A binding site that mixes oily side chains with carboxylates poses an awkward chemical problem: covering the first is favorable, but covering the second strips away water that something must replace. Such a site lay on a bacterial NTP pyrophosphohydrolase, where a helix bearing isoleucines and glutamates ran beside loops containing prolines and aromatic rings. The binder was a nanobody of 123 residues, numbered sequentially along its chain. All structures and binding effects here were computed, and none was tested by experiment.

Target sequence: MEENYIKRIRSLVGNEYIMVNATAVVIVNDSGEVLLEKRSDNNLWGLPGGLMELNETIKEAAIREVKEETNLDVCLTRFIGVFSNPFMRWKELDYAKVFTFAFTAKVIGGELKINDHESLEMKYFAYEELPPLHSIDTIEIIEQYYNFNKIMIEGEIYDG

Starting nanobody: QVQLVESGGGLVQAGGSLRLSCAASGSTISNYYIGWYRQAPGKERELVAAITIYGLKLYADSVKGRFTISRDNAKNTVYLQMNSLKPEDTAVYYCNFVSRYGYGYYEENYFYWGKGTPVTVSS

This is the structural model for those sequences.
């Protein structure tokens, strides 16, 4: 079994509070509904995405995570911003501050299906009918997509 | 420090209504993602409704159309209006504030919980 980055770091530092990086991808259908996945760890909904590995770029991680979780092949279309969850918890023994790089994408191939054990369900939702979301960064990414359309840094519009 | 005090719970017959309040002190509510959770005996705490700093309202499927979350920034208070109540809505209801900014390494510096207000819906 390949040891991924987070497992390696945890083997060195245990349950210490650490920082990690992730990607998240907004994929919408022709009706403007956003693709969400219901997480097996907390039964709340989130965007396709996940933790980065050392041997990939940010954009490569975003595309890889979408493929791994949804079986969709995507092309990234726009950078949404950088977001954080100051206290992401994976079960009671794993937690970290997560910085997430978020993108929009369009589907260029593949067929939507649940591809791993971390997802219970995948569905497109209208913005006005969004289900409970698992984290504040997920909320802010979706808000940026629908309402602001400017680069956002941790919930604030960056207007440089 | 942020403190949250829930009120408005009680006993109500099925089909009735209750309005829960969550009064906050120690910080302004406009800076927080705010949620209402509930926990029935023997069950895990579940998110019922949330309101974002931008005003987006999120609802669990089980309460959609019956419950409404709102906030009053002038009173520093968040509300949960619960209509058409059912016996399965019986639970202790908690408000929760999530901060983007905290102090140190500990979860309690980022997540603030009230002590809860019980709701019983009789059939």
């Amino acid at each position: 079994m390949e040891e991924n980055y987070i497992k390696r770091i945890r083997s060195l530092v245990g349950n210490e509070y650490i920082m990690v990086n992730a990607t998240a991808v907004v994929i919408v259908n022709d009706s403007g509904e956003v693709l969400l996945e219901k997480r097996s760890d907390n039964n709340l909904w989130g965007l396709p995405g996940g933790l980065m590995e050392l041997n990939e770029t940010i954009k490569e991680a975003a595309i890889r995570e979408v493929k791994e979780e949804t079986n969709l092949d995507v092309c990234l279309t726009r950078f949404i911003g950088v977001f954080s969850n100051p206290f992401m918890r994976w079960k009671e023994l794993d937690y970290a501050k997560v910085f997430t790089f978020a993108f929009t994408a369009k589907v260029i191939g593949g067929e939507l299906k649940i591809n791993d054990h971390e997802s219970l369900e995948m569905k497109y939702f209208a913005y006005e009918e969004l289900p409970p979301l698992h984290s504040i960064d997920t909320i802010e990414i979706i808000e940026q997509y629908y309402n602001f359309n400017k680069i956002m840094i941790e919930g604030e519009i960056y207007d440089g | 420090q942020v403190q949250l005090v829930e009120s408005g719970g009680g006993l109500v017959q099925a089909g009735g209504s209750l309005r829960l309040s969550c009064a906050a002190s120690g910080s302004t509510i406009s800076n927080y993602y705010i949620g209402w959770y509930r926990q029935a005996p023997g069950k895990e705490r579940e998110l019922v409704a949330a309101i974002t700093i931008y005003g987006l309202k999120l609802y669990a499927d089980s309460v959609k159309g019956r419950f409404t979350i709102s906030r009053d920034n002038a009173k520093n208070t968040v509300y949960l209006q619960m209509n058409s109540l059912k016996p399965e809505d019986t639970a202790v209801y908690y408000c929760n504030f999530v901060s983007r900014y905290g102090y140190g390494y500990y979860e309690e510096n980022y997540f603030y919980w009230g002590k809860g207000t019980p709701v019983t819906v009789s059939s």

At the outset, the nanobody's CDR1 and CDR2 lay against the target's helix, from Ile136 to Glu143, and the loop preceding it, while CDR3 reached across to the target's Pro86 and Phe87. Each candidate was made from the best design so far, called the parent, and compared with it.

The first candidate was L58I/Y59D/Y105R/Y110F, and its predicted affinity fell far below the parent's. The binder's Leu58 had rested on the target's Leu130, Leu133 and Ile139, with Tyr59 only grazing the nearby loop. In CDR3, Tyr105 had lain against the target's Tyr17, and Tyr110 against Pro86. Introducing two charges among these largely nonpolar contacts may have been costly, but no reliable pose emerged to single out a cause.

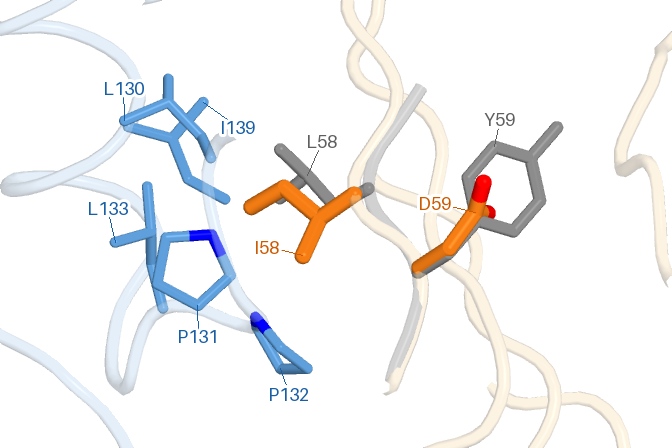
L58I and Y59D are overlaid on the parent's pose near target Leu130, Pro132 and Ile139, with old side chains gray, new ones orange and target residues blue. Throughout, dashed lines are the polar contacts of just the one model drawn; the text goes by what most predictions agree on, which may be fewer bonds.

The Y33P/Y54Q/L56A/Y110F variant showed greatly reduced binding in the prediction. In the parent, Tyr33 of CDR1 covered the target's Ile136 and Ile139. In CDR2, Tyr54 touched Glu143 and Phe148 and hydrogen-bonded to the Gly155 backbone, while Leu56 met Tyr127 and Glu143. Shrinking all three presumably removed much of the surface facing the helix, although the variant could not be placed with confidence.

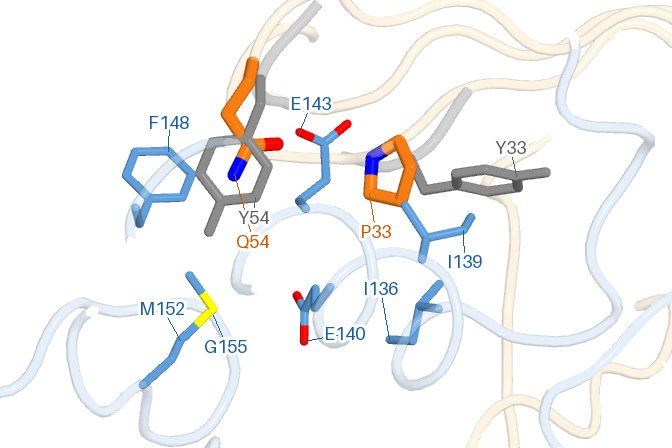
Y54Q and Y33P are overlaid on the parent's pose near target Ile136, Ile139, Glu143 and Phe148.

With Y33G/Y105L, recognition of the target was expected to deteriorate sharply. Glycine left no side chain to cover the target's two isoleucines, and leucine replaced the ring that had met its Tyr17. The loss of Tyr33 was a plausible cause, but the two substitutions were not separated, and the bound arrangement was uncertain.

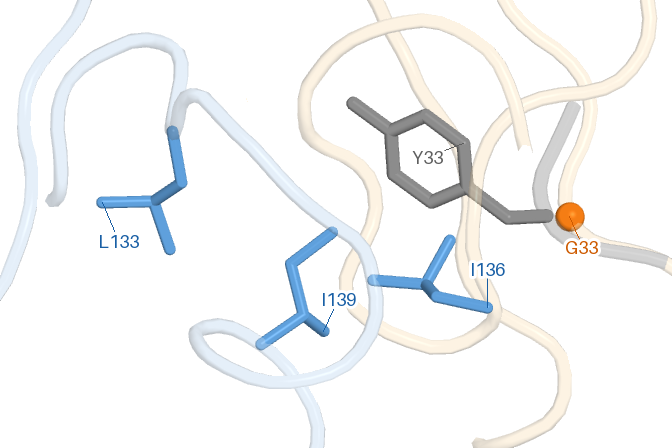
Y33G is overlaid on the parent's pose beside target Leu133, Ile136 and Ile139.

After Y110I, the binder was predicted to hold the target more loosely than the parent did. This single substitution removed the CDR3 ring that had rested on the target's Pro86. Proline packs well against a flat aromatic face, which branched isoleucine cannot offer. Without a dependable model of the complex, that explanation remained an inference.

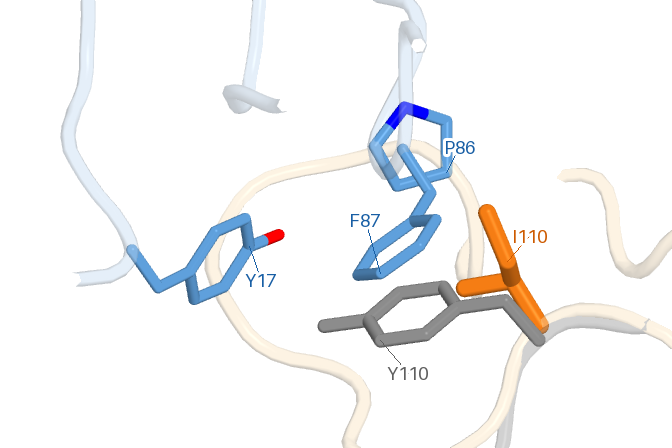
Y110I is overlaid on the parent's pose near target Tyr17, Pro86 and Phe87.

Candidate L56K/E107I brought a large loss in computed affinity. It placed a charge where the binder's Leu56 had packed against the target's Tyr127 and Glu143. It also removed the carboxylate of Glu107, which had touched the target's Phe87 and formed a salt bridge with Arg89. Either change could have mattered, and no convincing pose was found.

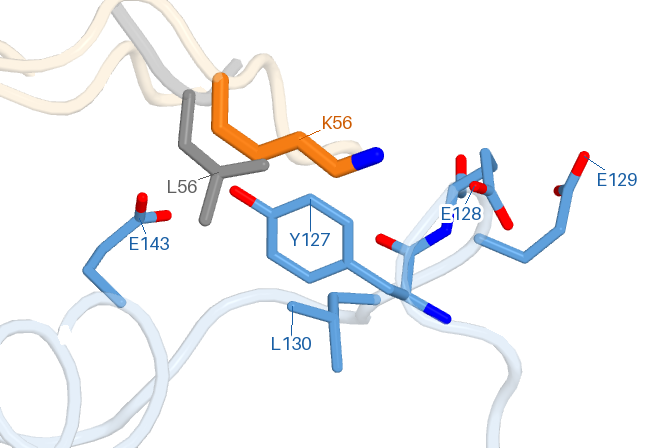
L56K is shown near target Tyr127, Leu130 and Glu143.

For Y54N/L58I, predicted affinity improved over the parent. Asn54 gave up the tyrosine's contacts with the target's Phe148 and Gly155 but hydrogen-bonded to Glu143, supplying a polar partner for that carboxylate. Ile58 kept the contact with Ile139 and exchanged Leu130 and Leu133 for Pro132. Elsewhere, the binder's Arg100 lost its hold on the target's Glu154. The better fit of one or both new side chains apparently outweighed these losses, and the pair was carried forward.

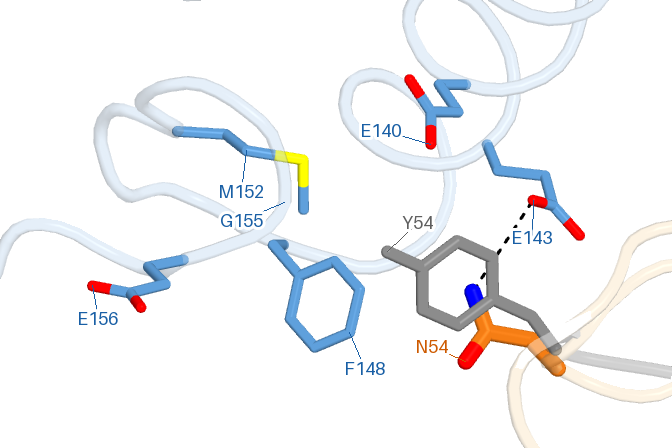
Y54N is shown near target Glu140, Glu143, Phe148 and Gly155.

The Y33Q/L56M/Y59N/E107I variant showed much weaker modelled binding. In the new parent, Tyr33 did two jobs, packing on the target's Ile136 and Glu140 while hydrogen-bonding to the latter. Glutamine could donate a hydrogen bond but lacked the broad ring. The candidate also altered Leu56 beside the target's Tyr127, replaced the marginal Tyr59 and removed Glu107's pairing with Arg89. It yielded no trustworthy pose from which to apportion the loss.

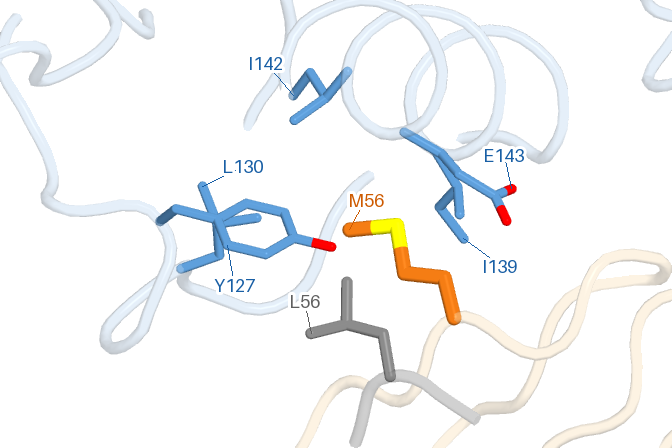
L56M is shown near target Tyr127, Leu130, Ile139 and Glu143.

With N54R/Y105K/Y106N/N109D, recognition was expected to improve. Arg54 traded the asparagine's hydrogen bond to the target's Glu143 for packing against Phe148, which its longer side chain could reach, and Ile58 picked up Leu130. The CDR3 substitutions changed little at the interface: Lys105 still met the target's Tyr17, Asn106 only brushed Phe87, and Asp109 made no lasting contact. Credit could not be assigned to any one substitution, and all four entered the parent.

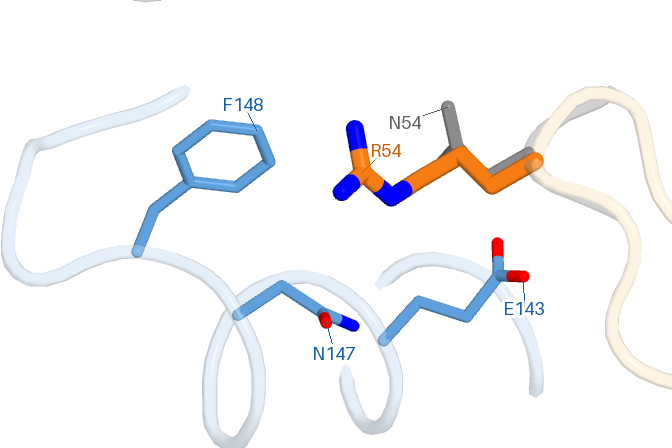
N54R is shown near target Glu143, Asn147 and Phe148.

After G102P, the binder was predicted to hold the target more tightly. Neither glycine nor proline made steady contact from this CDR3 position, and Lys105 even lost the target's Tyr17, so the contacts did not explain the gain. Proline restricts backbone rotation and may have favored the loop's bound shape. Pro102 was kept.

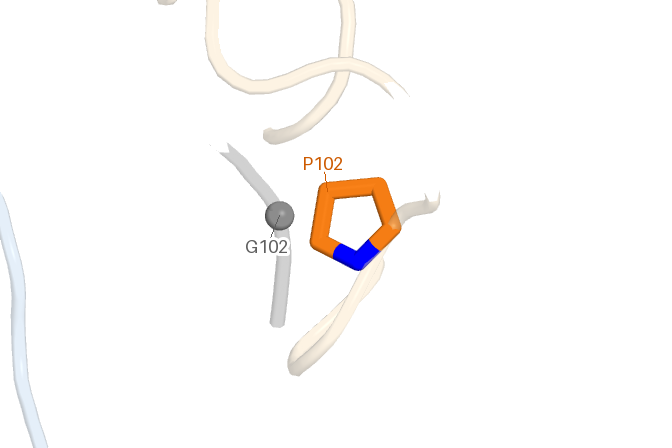
G102P is shown with no target residue close enough to be drawn.

Candidate L56Y registered a steep loss in computed affinity. Leu56 had packed against the target's Tyr127, and with a second ring there the complex no longer had a well-defined pose. Tyrosine may have been too bulky or rigid. Smaller, charged and more flexible replacements had also appeared in poor candidates, always alongside other changes, which suggested a specific fit for leucine.

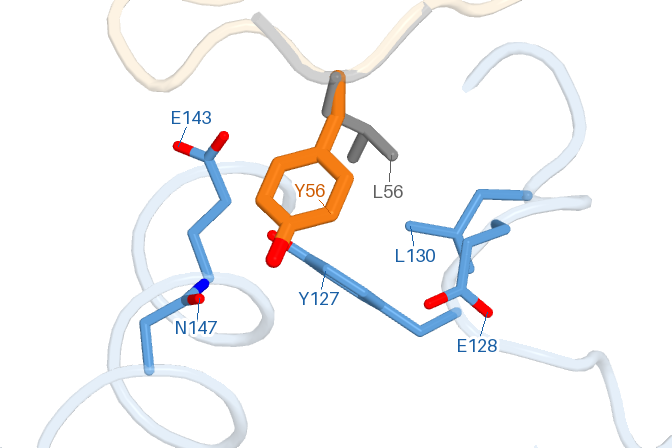
L56Y is overlaid on the parent's pose near target Tyr127, Leu130 and Glu143.

For S99D/F111Q, predicted affinity stayed about level with the parent's. The binder's position 99 had no persistent contact as either serine or aspartate. Gln111 lost the packing that Phe111 had made on the target's Phe87. That contact seemed dispensable, perhaps because the binder's Tyr110 also reached Phe87 in this parent. Neither substitution was adopted.

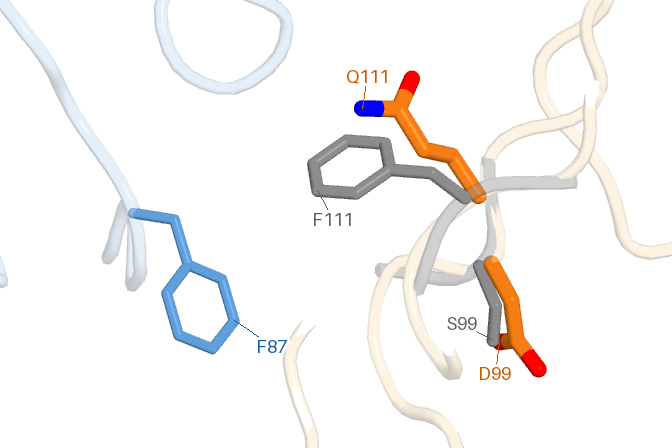
F111Q and S99D are shown with target Phe87.

The R54N/Y103P variant showed essentially unchanged binding in the prediction. In this parent, Arg54 formed a salt bridge with the target's Glu143 as well as touching Phe148, whereas Asn54 merely packed against Glu143. Position 103 made no steady contact before or after. Unless the proline compensated, the salt bridge was worth little overall, as is common for ion pairs competing with water. The parent was retained.

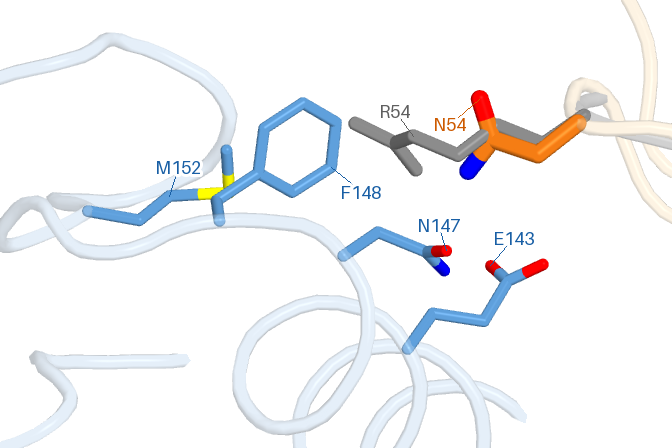
R54N is shown near target Glu143, Asn147, Phe148 and Met152.

With Y33H/R54Y/K57R/Y110T, recognition was expected to deteriorate severely. His33 kept the target's Ile136 but hydrogen-bonded to Glu140, where Tyr33 had now been bonding to Glu143. Tyr54 also bonded to Glu140 and packed on both glutamates and Phe148, without the salt bridge. Arg57 made no stable contact, and Thr110 kept Phe87 but lost Pro86.

CDR3 gained contacts with the target's Pro86, Glu154 and Gly155, yet Thr52 lost its packing on Glu143, Ile58 left Ile139, and Arg100 lost its bond to the Ser84 backbone. The new contacts apparently could not make up for the disturbed central ones.

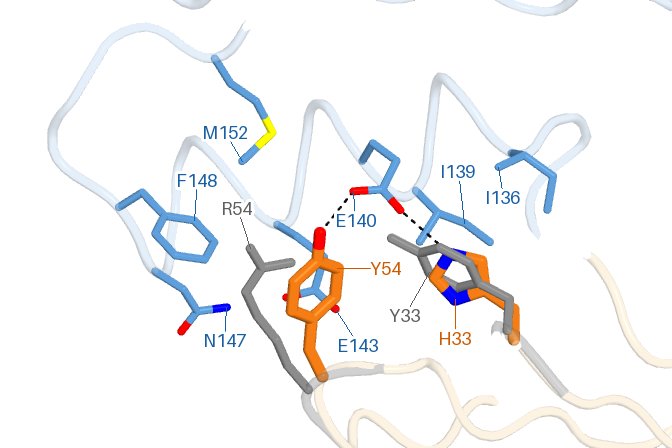
R54Y and Y33H are shown near target Ile136, Glu140, Glu143 and Phe148.

After T52K, the binder was predicted to hold the target far more loosely. Thr52 of CDR2 had packed against the target's Glu143 and hydrogen-bonded to it. Lysine offered a complementary charge, yet the complex could no longer be modelled reliably. The likely reading was that this position had room for a short hydroxyl-bearing side chain but not for a long, charged one.

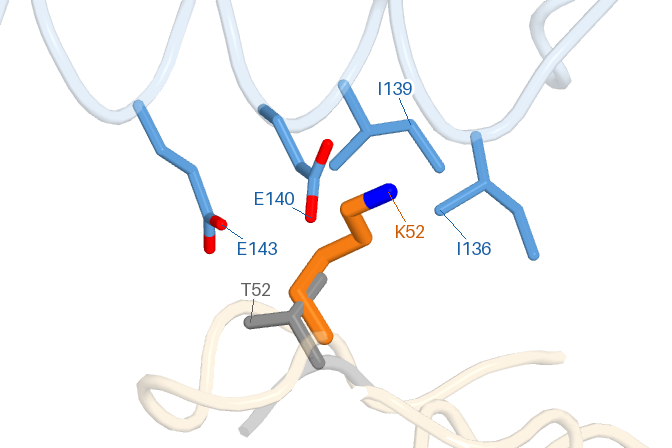
T52K is overlaid on the parent's pose near target Ile139, Glu140 and Glu143.

Candidate Y33R/T52V/R54V/Y101D gave a large loss in computed affinity. It replaced all three binder residues that had bonded to the target's Glu143, two of them with valine, whose side chain cannot hydrogen-bond. Tyr101 had bonded to Glu140 and packed on Glu154 and Gly155, so aspartate there would have brought like charges together. These explanations were reasonable but unconfirmed, since no pose was credible.

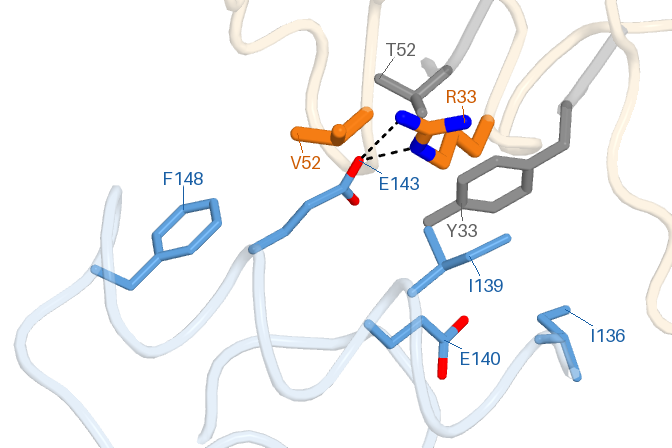
Y33R and T52V are shown near target Ile136, Glu140 and Glu143.

For R100I, predicted affinity dropped far below the parent's. Arg100 of CDR3 had hydrogen-bonded to the target's Ser84 backbone, packed on Ile136, Asp137 and Glu140, and formed a salt bridge with Glu140. Isoleucine retained only the packing on Ile136 and Glu140. Tyr33 also lost both glutamates and Ile58 lost Ile139, although Arg54 gained Asn147 and Tyr101 gained packing on Glu140. The arginine thus appeared both to satisfy an acidic patch and to position the rest of the interface.

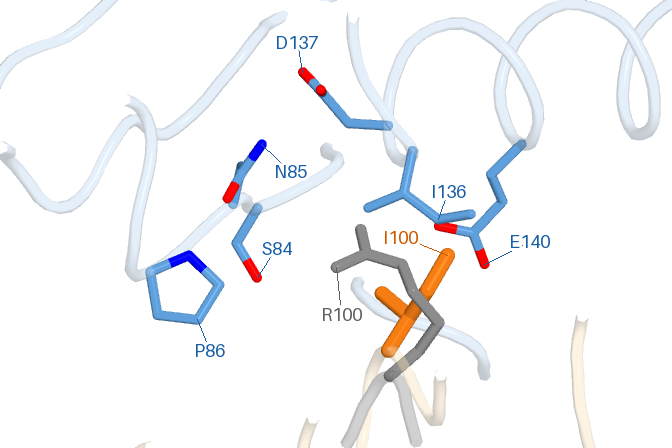
R100I is shown near target Ser84, Ile136, Asp137 and Glu140.

The best design overall was the G102P candidate, carrying Y54R/L58I/G102P/Y105K/Y106N/N109D relative to the start. Its interface was modelled with confidence, and its predicted binding was far better than that of the starting nanobody.

Final nanobody: QVQLVESGGGLVQAGGSLRLSCAASGSTISNYYIGWYRQAPGKERELVAAITIRGLKIYADSVKGRFTISRDNAKNTVYLQMNSLKPEDTAVYYCNFVSRYPYGKNEEDYFYWGKGTPVTVSS

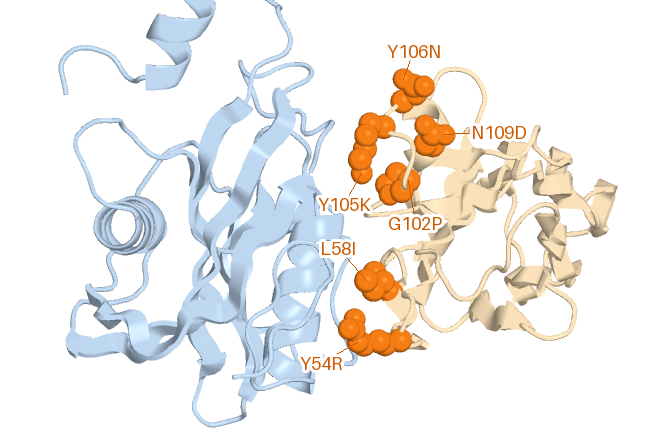
The final complex is shown with the target pale blue, the binder pale orange and side chains that differ from the start as orange spheres.

The predictions favored a binder that covered the nonpolar parts of this site while supplying well-placed donors to its glutamates. On the binder, that meant arginine at 100 and tyrosine at 101 for the target's Glu140, with a short threonine at 52 and tyrosine at 33 for Glu143. Nonpolar cover came from Tyr33 and Val98 over the target's Ile136, Leu56 against Tyr127, Leu47 and Ile58 around Pro132, and an aromatic ring at 110 over Pro86. Proline was favored at 102, while position 54 accepted arginine or asparagine and 111 appeared tolerant.

The clearest substitutions to avoid, each tested alone, were isoleucine at 100 or 110, lysine at 52 and tyrosine at 56. Every candidate lacking Tyr33 also fared badly, though always with other changes present. Charge complementarity alone was not enough in these models, which favored side chains whose length and shape also suited their place on the target.